Designing a minibinder against Helicobacter pylori CagY

The binder covers a mostly helical surface of a CagY family CD-EC repeat-containing protein from Helicobacter pylori, where nonpolar side chains lie among many charged ones. All structures and outcomes here come from computation, and none from experiment.

Target sequence: LLTPEARKKLEEAKKSVRAYLDCVSKAKNEAERKECEKLLTPEARKLLEEAKESVKAYKDCVSRARNEKEKQECEKLLTPEARKFLENQALDCLKNAKTDEERKECLKDLPKDLQKKVLAKESVRVYLDCVSKAKNEAEKKECEKLLTPEARKLLEQEVKKSVKAYLDCVSRARNEKE

Starting binder, 63 residues in three helices: MSIDEMFEEFEEKLEKSGSAFDVVLEFAKELKELAENSSDPSDAARALKYADYFEKLFQEILS

Structure prediction before any mutation:
């Protein structure tokens, strides 16, 4: 087992990889993607490379699978970081897809639970884009049609979590000196 | 209405609402309106800073 210090470094590396992958997912061009690399420690770079190898091994495993049981066994090859990497790839794929067939291809061979998560996130993304372009309350209400039940639940959970964290920070600042 | 009172009202609405994202969007709009109508530059700057955070919140949700 790892020492307490080694466990702390591993957890910091995991956070670094996730921060990097989140940064890349938001980047609009190559320059912004390169700026994200500043979030990677040496340990995180190694963990990221391991995640990429895990994804490759998973895809190779699935390509050889003859049935659903064998595909499910392939899921054991995925680390948490690899699953996040796959998630980002699928979301990027969906962002660029123009037909239902292209969208099905983006989701092909993903673990079923990941497919559900990716579809919910895509629904939220399309909804938020719709709202950002809406010019009045009627147009904003029409955007709600883009939210699936799963996407609405995801949006509510994440909004409440993020807002609560921010409000705790703001409240602490006001109490210390106002 | 003060920024502090706006936050208290916002927190109450957030607890009672079935649609947190709607409450947050409206709050960001209210903060921008405060900034535009305020004669106190310090309050206006604070309100814009808070509004900017809430408008960017949704990008964080997708990550």
């Amino acid at each position: 087992l790892l020492t307490p210090e080694a466990r702390k470094k591993l957890e910091e590396a995991k956070k670094s990889v996730r921060a990097y992958l989140d940064c890349v997912s938001k980047a609009k061009n190559e320059a912004e993607r390169k700026e994200c690399e500043k979030l990677l420690t040496p340990e995180a770079r190694k963990l990221l490379e391991e995640a990429k190898e895990s994804v490759k091994a998973y895809k190779d495993c699935v390509s050889r699978a003859r049935n659903e049981k064998e595909k499910q066994e392939c899921e054991k090859l995925l680390t948490p970081e690899a699953r996040k990497f796959l998630e980002n790839q699928a979301l990027d794929c969906l962002k660029n897809a123009k037909t239902d067939e292209e969208r099905k291809e983006c989701l092909k061979d993903l673990p079923k639970d990941l497919q559900k998560k990716v579809l919910a996130k895509e629904s939220v993304r399309v909804y938020l884009d719709c709202v950002s372009k809406a010019k009045n309350e009627a147009e904003k209400k029409e955007c709600e049609k883009l939210l699936t039940p799963e996407a609405r639940k995801l949006l509510e959970q994440e909004v409440k979590k993020s807002v609560k964290a921010y409000l705790d920070c703001v409240s602490r600042a006001r109490n210390e000196k106002e | 209405m003060s920024i502090d009172e706006m936050f208290e009202e916002f927190e109450e609405k957030l607890e009672k609402s079935g649609s947190a994202f709607d409450v947050v969007l409206e709050f960001a709009k209210e903060l921008k309106e405060l900034a535009e109508n305020s004669s106190d530059p310090s309050d206006a700057a604070r309100a814009l800073k808070y509004a900017d955070y809430f408008e960017k919140l949704f990008q964080e949700i997708l990550s």

The binder's first helix lies against target Val163 and Leu167, its second reaches Tyr127 and Glu156, and its third runs from Tyr166 to Val124. Each variant is made from, and compared with, the best design so far, called the reference. Changes are always in the binder.

1. Evaluate Glu11Pro with Phe54Met: better binder, worse binder, or equivalent? Prediction: Worse binder. In the reference, Glu11 in the first helix rests on target Leu167, and Phe54 in the third lies against target Val163 and Tyr166. The variant cannot be placed reliably on the target. Proline may disrupt the helix and methionine may fit less well than a flat ring, but their effects cannot be separated.

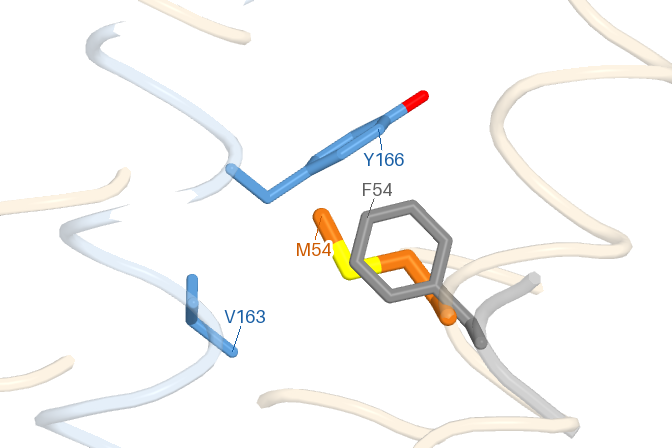
Phe54Met beside target Val163 and Tyr166, with the old side chain gray, the new one orange and target residues blue. Only one of the repeated predictions is pictured each time, with dashes for its possible hydrogen bonds; the text goes by what most predictions agree on, which may be fewer bonds.

2. What verdict would you give Val24Trp for predicted binding? Prediction: Unfavourable; binding goes down. Val24, in the second helix, only grazes target Val159 and Val163. With tryptophan, no dependable binding arrangement emerges, suggesting that this light contact leaves too little room for a large ring.

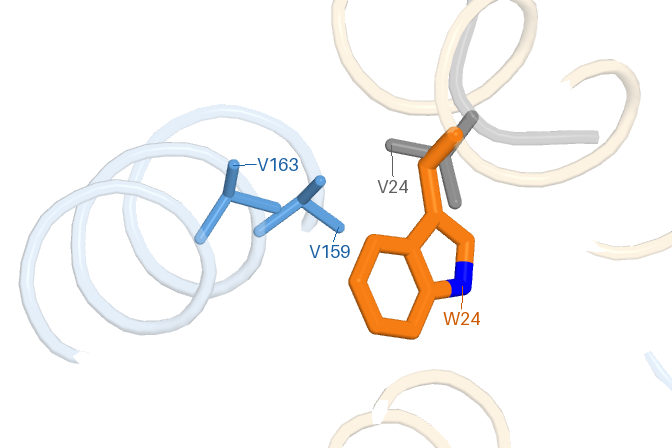
Val24Trp with target Val159 and Val163.

3. What's the likely effect of Phe21Tyr? Prediction: Likely no real change in binding. Phe21, in the second helix, nestles against target Tyr127, Leu147, Leu155 and Glu156. Tyrosine keeps only the contacts with Tyr127 and Leu155, so the retained aromatic ring seems to suffice. The reference stays unchanged.

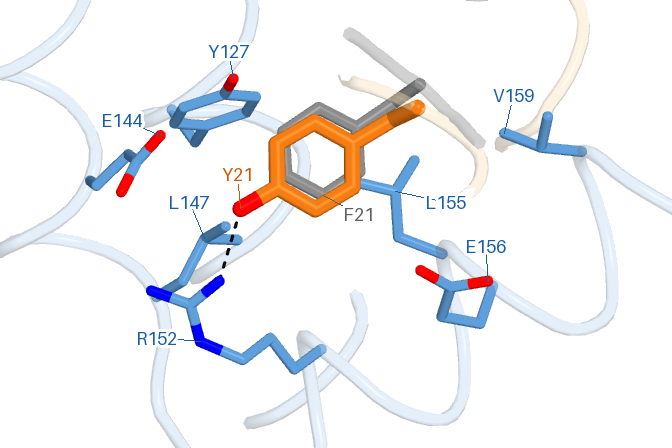
Phe21Tyr among target residues including Tyr127, Leu147, Leu155 and Glu156.

4. True or false: Leu62Asn would outperform the reference in modelled binding. Prediction: False, it would underperform. Leu62, at the end of the third helix, sits against target Val124 and Arg125. The variant's position on the target is uncertain. Polar asparagine is probably a poor partner for valine and the hydrocarbon stretch of arginine.

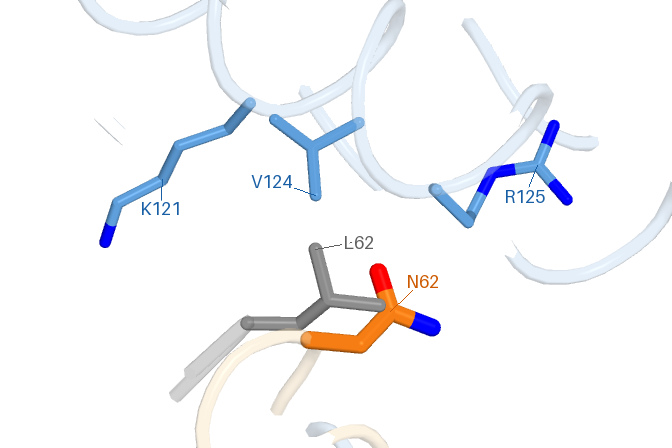
Leu62Asn near target Lys121, Val124 and Arg125, with the variant laid onto the earlier design's pose.

5. Evaluate Arg46Lys with Leu57Asn: is the result better, worse, or equivalent? Prediction: A worse binder. Both positions are in the third helix, where Arg46 has no consistent target contact and Leu57 touches target Ser162. No reliable complex is obtained. Since lysine preserves the charge, losing the nonpolar leucine is the likelier cause, though neither change is tested alone.

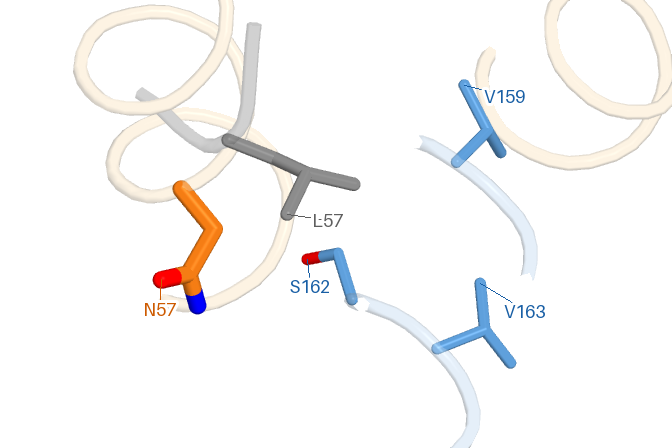
Leu57Asn with target Val159, Ser162 and Val163.

6. What is your verdict on Val24Arg with Phe58Tyr? Prediction: Unfavourable; binding goes down. Val24 lies at the edge of target Val159 and Val163, while Phe58, in the third helix, covers target Leu128, Leu155 and Val159. The variant has no well-defined placement. Either a bulky charged group or an added hydroxyl could be costly among these nonpolar residues.

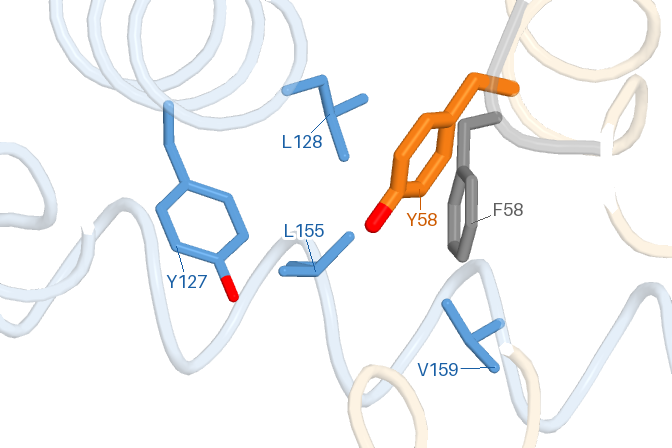
Phe58Tyr near target Tyr127, Leu128, Leu155 and Val159, with the variant laid onto the earlier design's pose.

7. What's the likely effect of Tyr53Asp? Prediction: Likely a gain in binding. Tyr53, in the third helix, leans on target Tyr166. Aspartate keeps that contact and adds a hydrogen bond, plausibly because its carboxylate suits the tyrosine's hydroxyl. The surroundings also shift: binder Val24 and Leu57 settle onto target Val163, and binder Leu25 meets target Lys140. Meanwhile, binder Tyr50, Phe54 and Phe58 lose contact with target Tyr166, Val163 and Val159, respectively. This variant becomes the reference.

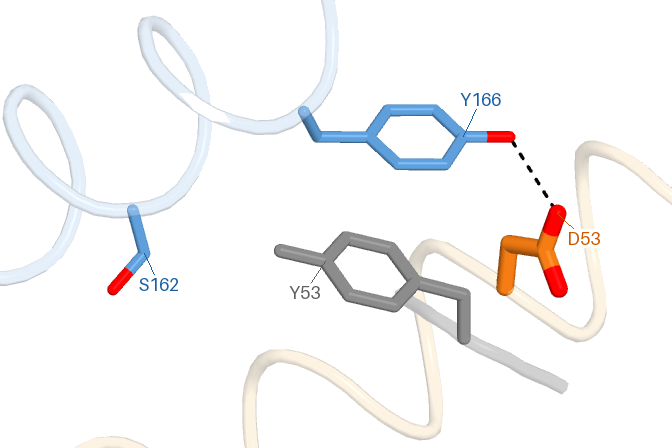
Tyr53Asp with target Ser162 and Tyr166.

8. True or false: Phe10Arg with Asp22Thr would beat the reference in predicted binding. Prediction: False, it would fall far short. Phe10, in the first helix, covers target Val163 and Leu167. Asp22, in the second, forms a salt bridge with target Lys140 but also lies near the like-charged Glu144. The variant finds no convincing fit. A charge on the nonpolar patch, the removal of the salt bridge, or both may be responsible.

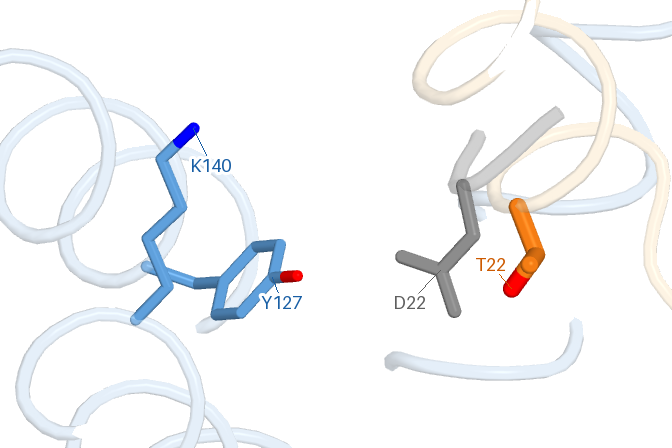
Asp22Thr with target Tyr127 and Lys140.

9. Evaluate Val24Ile: better binder, worse binder, or equivalent? Prediction: A much worse binder. Val24 now rests against target Val163. Isoleucine adds only a methylene group, yet the complex can no longer be modelled with confidence. Together with the tryptophan result, this suggests a tight size limit, although the contacts alone do not explain so large a drop.

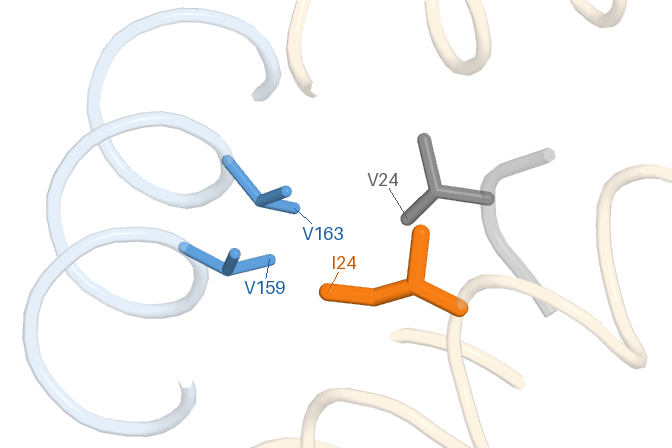
Val24Ile with target Val159 and Val163.

10. What verdict would you give Leu57Ile? Prediction: Neutral; binding is flat. Leu57 by now touches target Ser162, Val163 and Tyr166, and isoleucine reaches the same residues, while binder Leu14 slips off target Val163. The site appears to accept either branching pattern. Leucine stays in the reference.

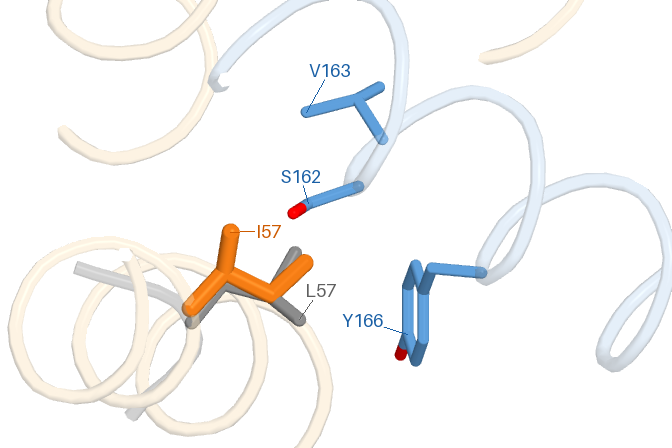
Leu57Ile with target Ser162, Val163 and Tyr166.

11. What's the likely effect of Asp22Arg with Leu62Val? Prediction: Likely a gain in binding. Arg22 gives up aspartate's salt bridge with target Lys140, but lies against target Glu144 and forms a salt bridge there, turning a repulsion into an attraction. Val62 keeps leucine's contacts with target Val124 and Arg125. Binder Phe21 gains contact with target Leu147 and Glu156, including a backbone hydrogen bond to Glu156, and leaves Leu128. Binder Leu14 and Ala20 lose touch with target Val163 and Val159, respectively. The charge reversal is an appealing explanation, but no variant isolates it. Both changes enter the reference.

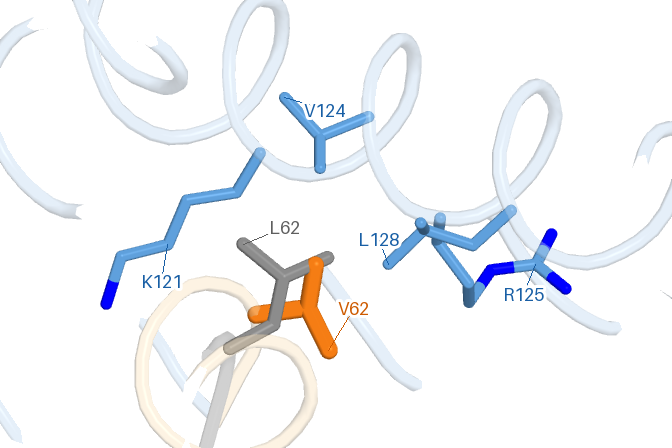
Leu62Val with target Lys121, Val124, Arg125 and Leu128.

12. True or false: Phe10Pro with Phe58Ile would outperform the reference in modelled binding. Prediction: False, it would do far worse. These changes remove the ring that covers target Val163 and Leu167 and the ring that covers target Leu128, Leu155 and Val159. The resulting placement is unreliable. Proline may distort the first helix, and isoleucine may lack the reach of Phe58; either could account for the loss.

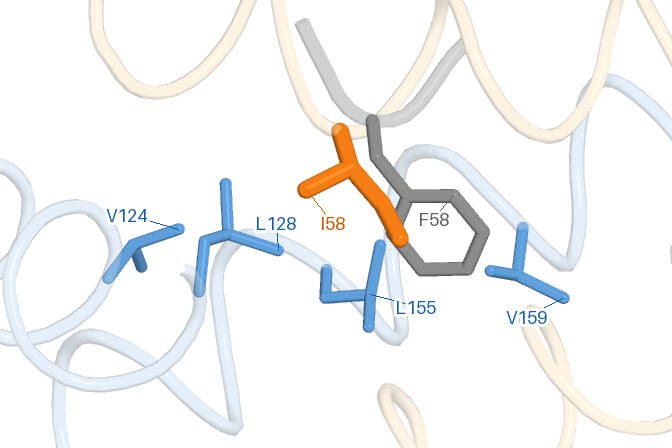
Phe58Ile with target Val124, Leu128, Leu155 and Val159.

13. Evaluate Leu57Met: better binder, worse binder, or equivalent? Prediction: Better binder. In the current reference, Leu57 touches target Ser162 and Val163. Methionine keeps these and also reaches Tyr166, while binder Ile61 gains contact with target Leu155. Isoleucine also touched Tyr166 without benefit in an earlier background, so the advantage may lie in how the flexible, unbranched chain fits. Met57 joins the reference.

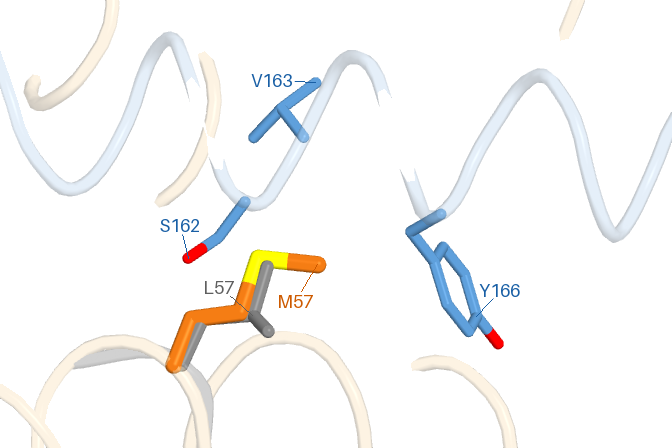
Leu57Met with target Ser162, Val163 and Tyr166.

14. What is your verdict on Phe21Tyr with Phe58Leu? Prediction: Strongly unfavourable; binding goes down sharply. Leu58 makes no lasting target contact, whereas Phe58 covered target Leu128, Leu155 and Val159. Tyr21 touches those residues instead, abandoning target Tyr127, Leu147 and Glu156. Binder Phe10 and Val24 lose contact with target Leu167 and Val159, respectively. New interactions, including a salt bridge from binder Arg22 to target Glu137, evidently do not compensate. Phe21Tyr alone was neutral in the starting design, which points toward Phe58Leu or the combination.

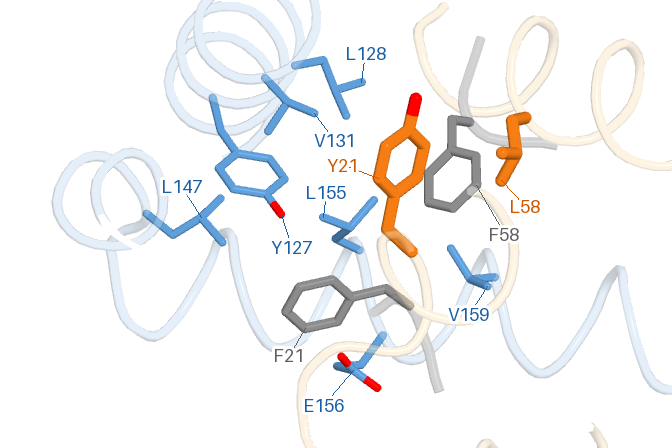
Phe21Tyr and Phe58Leu among target residues including Tyr127, Leu128, Leu147, Leu155 and Val159.

15. What's the likely effect of Val62Asn? Prediction: Likely a large loss in binding. Asparagine keeps valine's contact with target Arg125 but exchanges Val124 for Leu128. Binder Ile61 gains target Val159, yet the second helix loosens: Phe21 loses its backbone hydrogen bond to target Glu156, Val24 leaves target Val163, and Leu25 leaves target Tyr127. Asparagine has now fared poorly in place of both leucine and valine, suggesting that this position needs a nonpolar side chain.

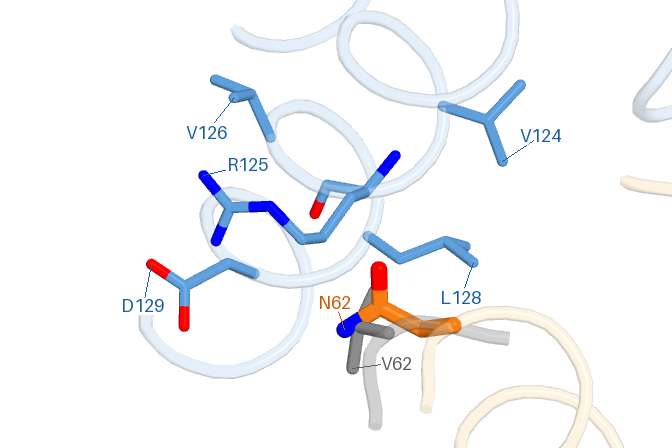
Val62Asn near target Val124, Arg125 and Leu128, with the old binder laid onto the new pose.

The best design is variant 13, which carries Asp22Arg, Tyr53Asp, Leu57Met and Leu62Val. It is predicted to bind far better than the starting design, with a confidently modelled interface.

Final sequence: MSIDEMFEEFEEKLEKSGSAFRVVLEFAKELKELAENSSDPSDAARALKYADDFEKMFQEIVS

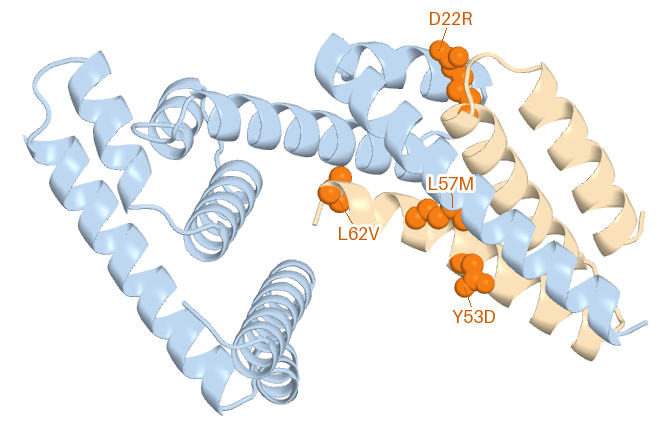
The whole final complex, with the target pale blue, the binder pale orange and side chains that differ from the start as orange spheres.

The predictions favor a binder that covers this target's nonpolar patches closely. Binder Phe10 lies over target Val163 and Leu167, and binder Phe58 over target Leu128, Leu155 and Val159. Every variant replacing either ring fares worse, though always with a second change present. Binder position 21 suits an aromatic ring against target Tyr127 and Leu155. Position 24 favors the small valine beside target Val159 and Val163, position 57 favors methionine across target Ser162, Val163 and Tyr166, and position 62 accepts valine or leucine against target Val124 and Arg125.

Around these patches, the predictions favor binder Asp53 hydrogen bonding to target Tyr166 and, less certainly, binder Arg22 pairing with target Glu144. They argue against enlarging binder Val24 or putting asparagine at position 62. On the weaker evidence of paired changes, they also discourage proline in the first helix and polar or charged replacements at positions 10, 57 and 58.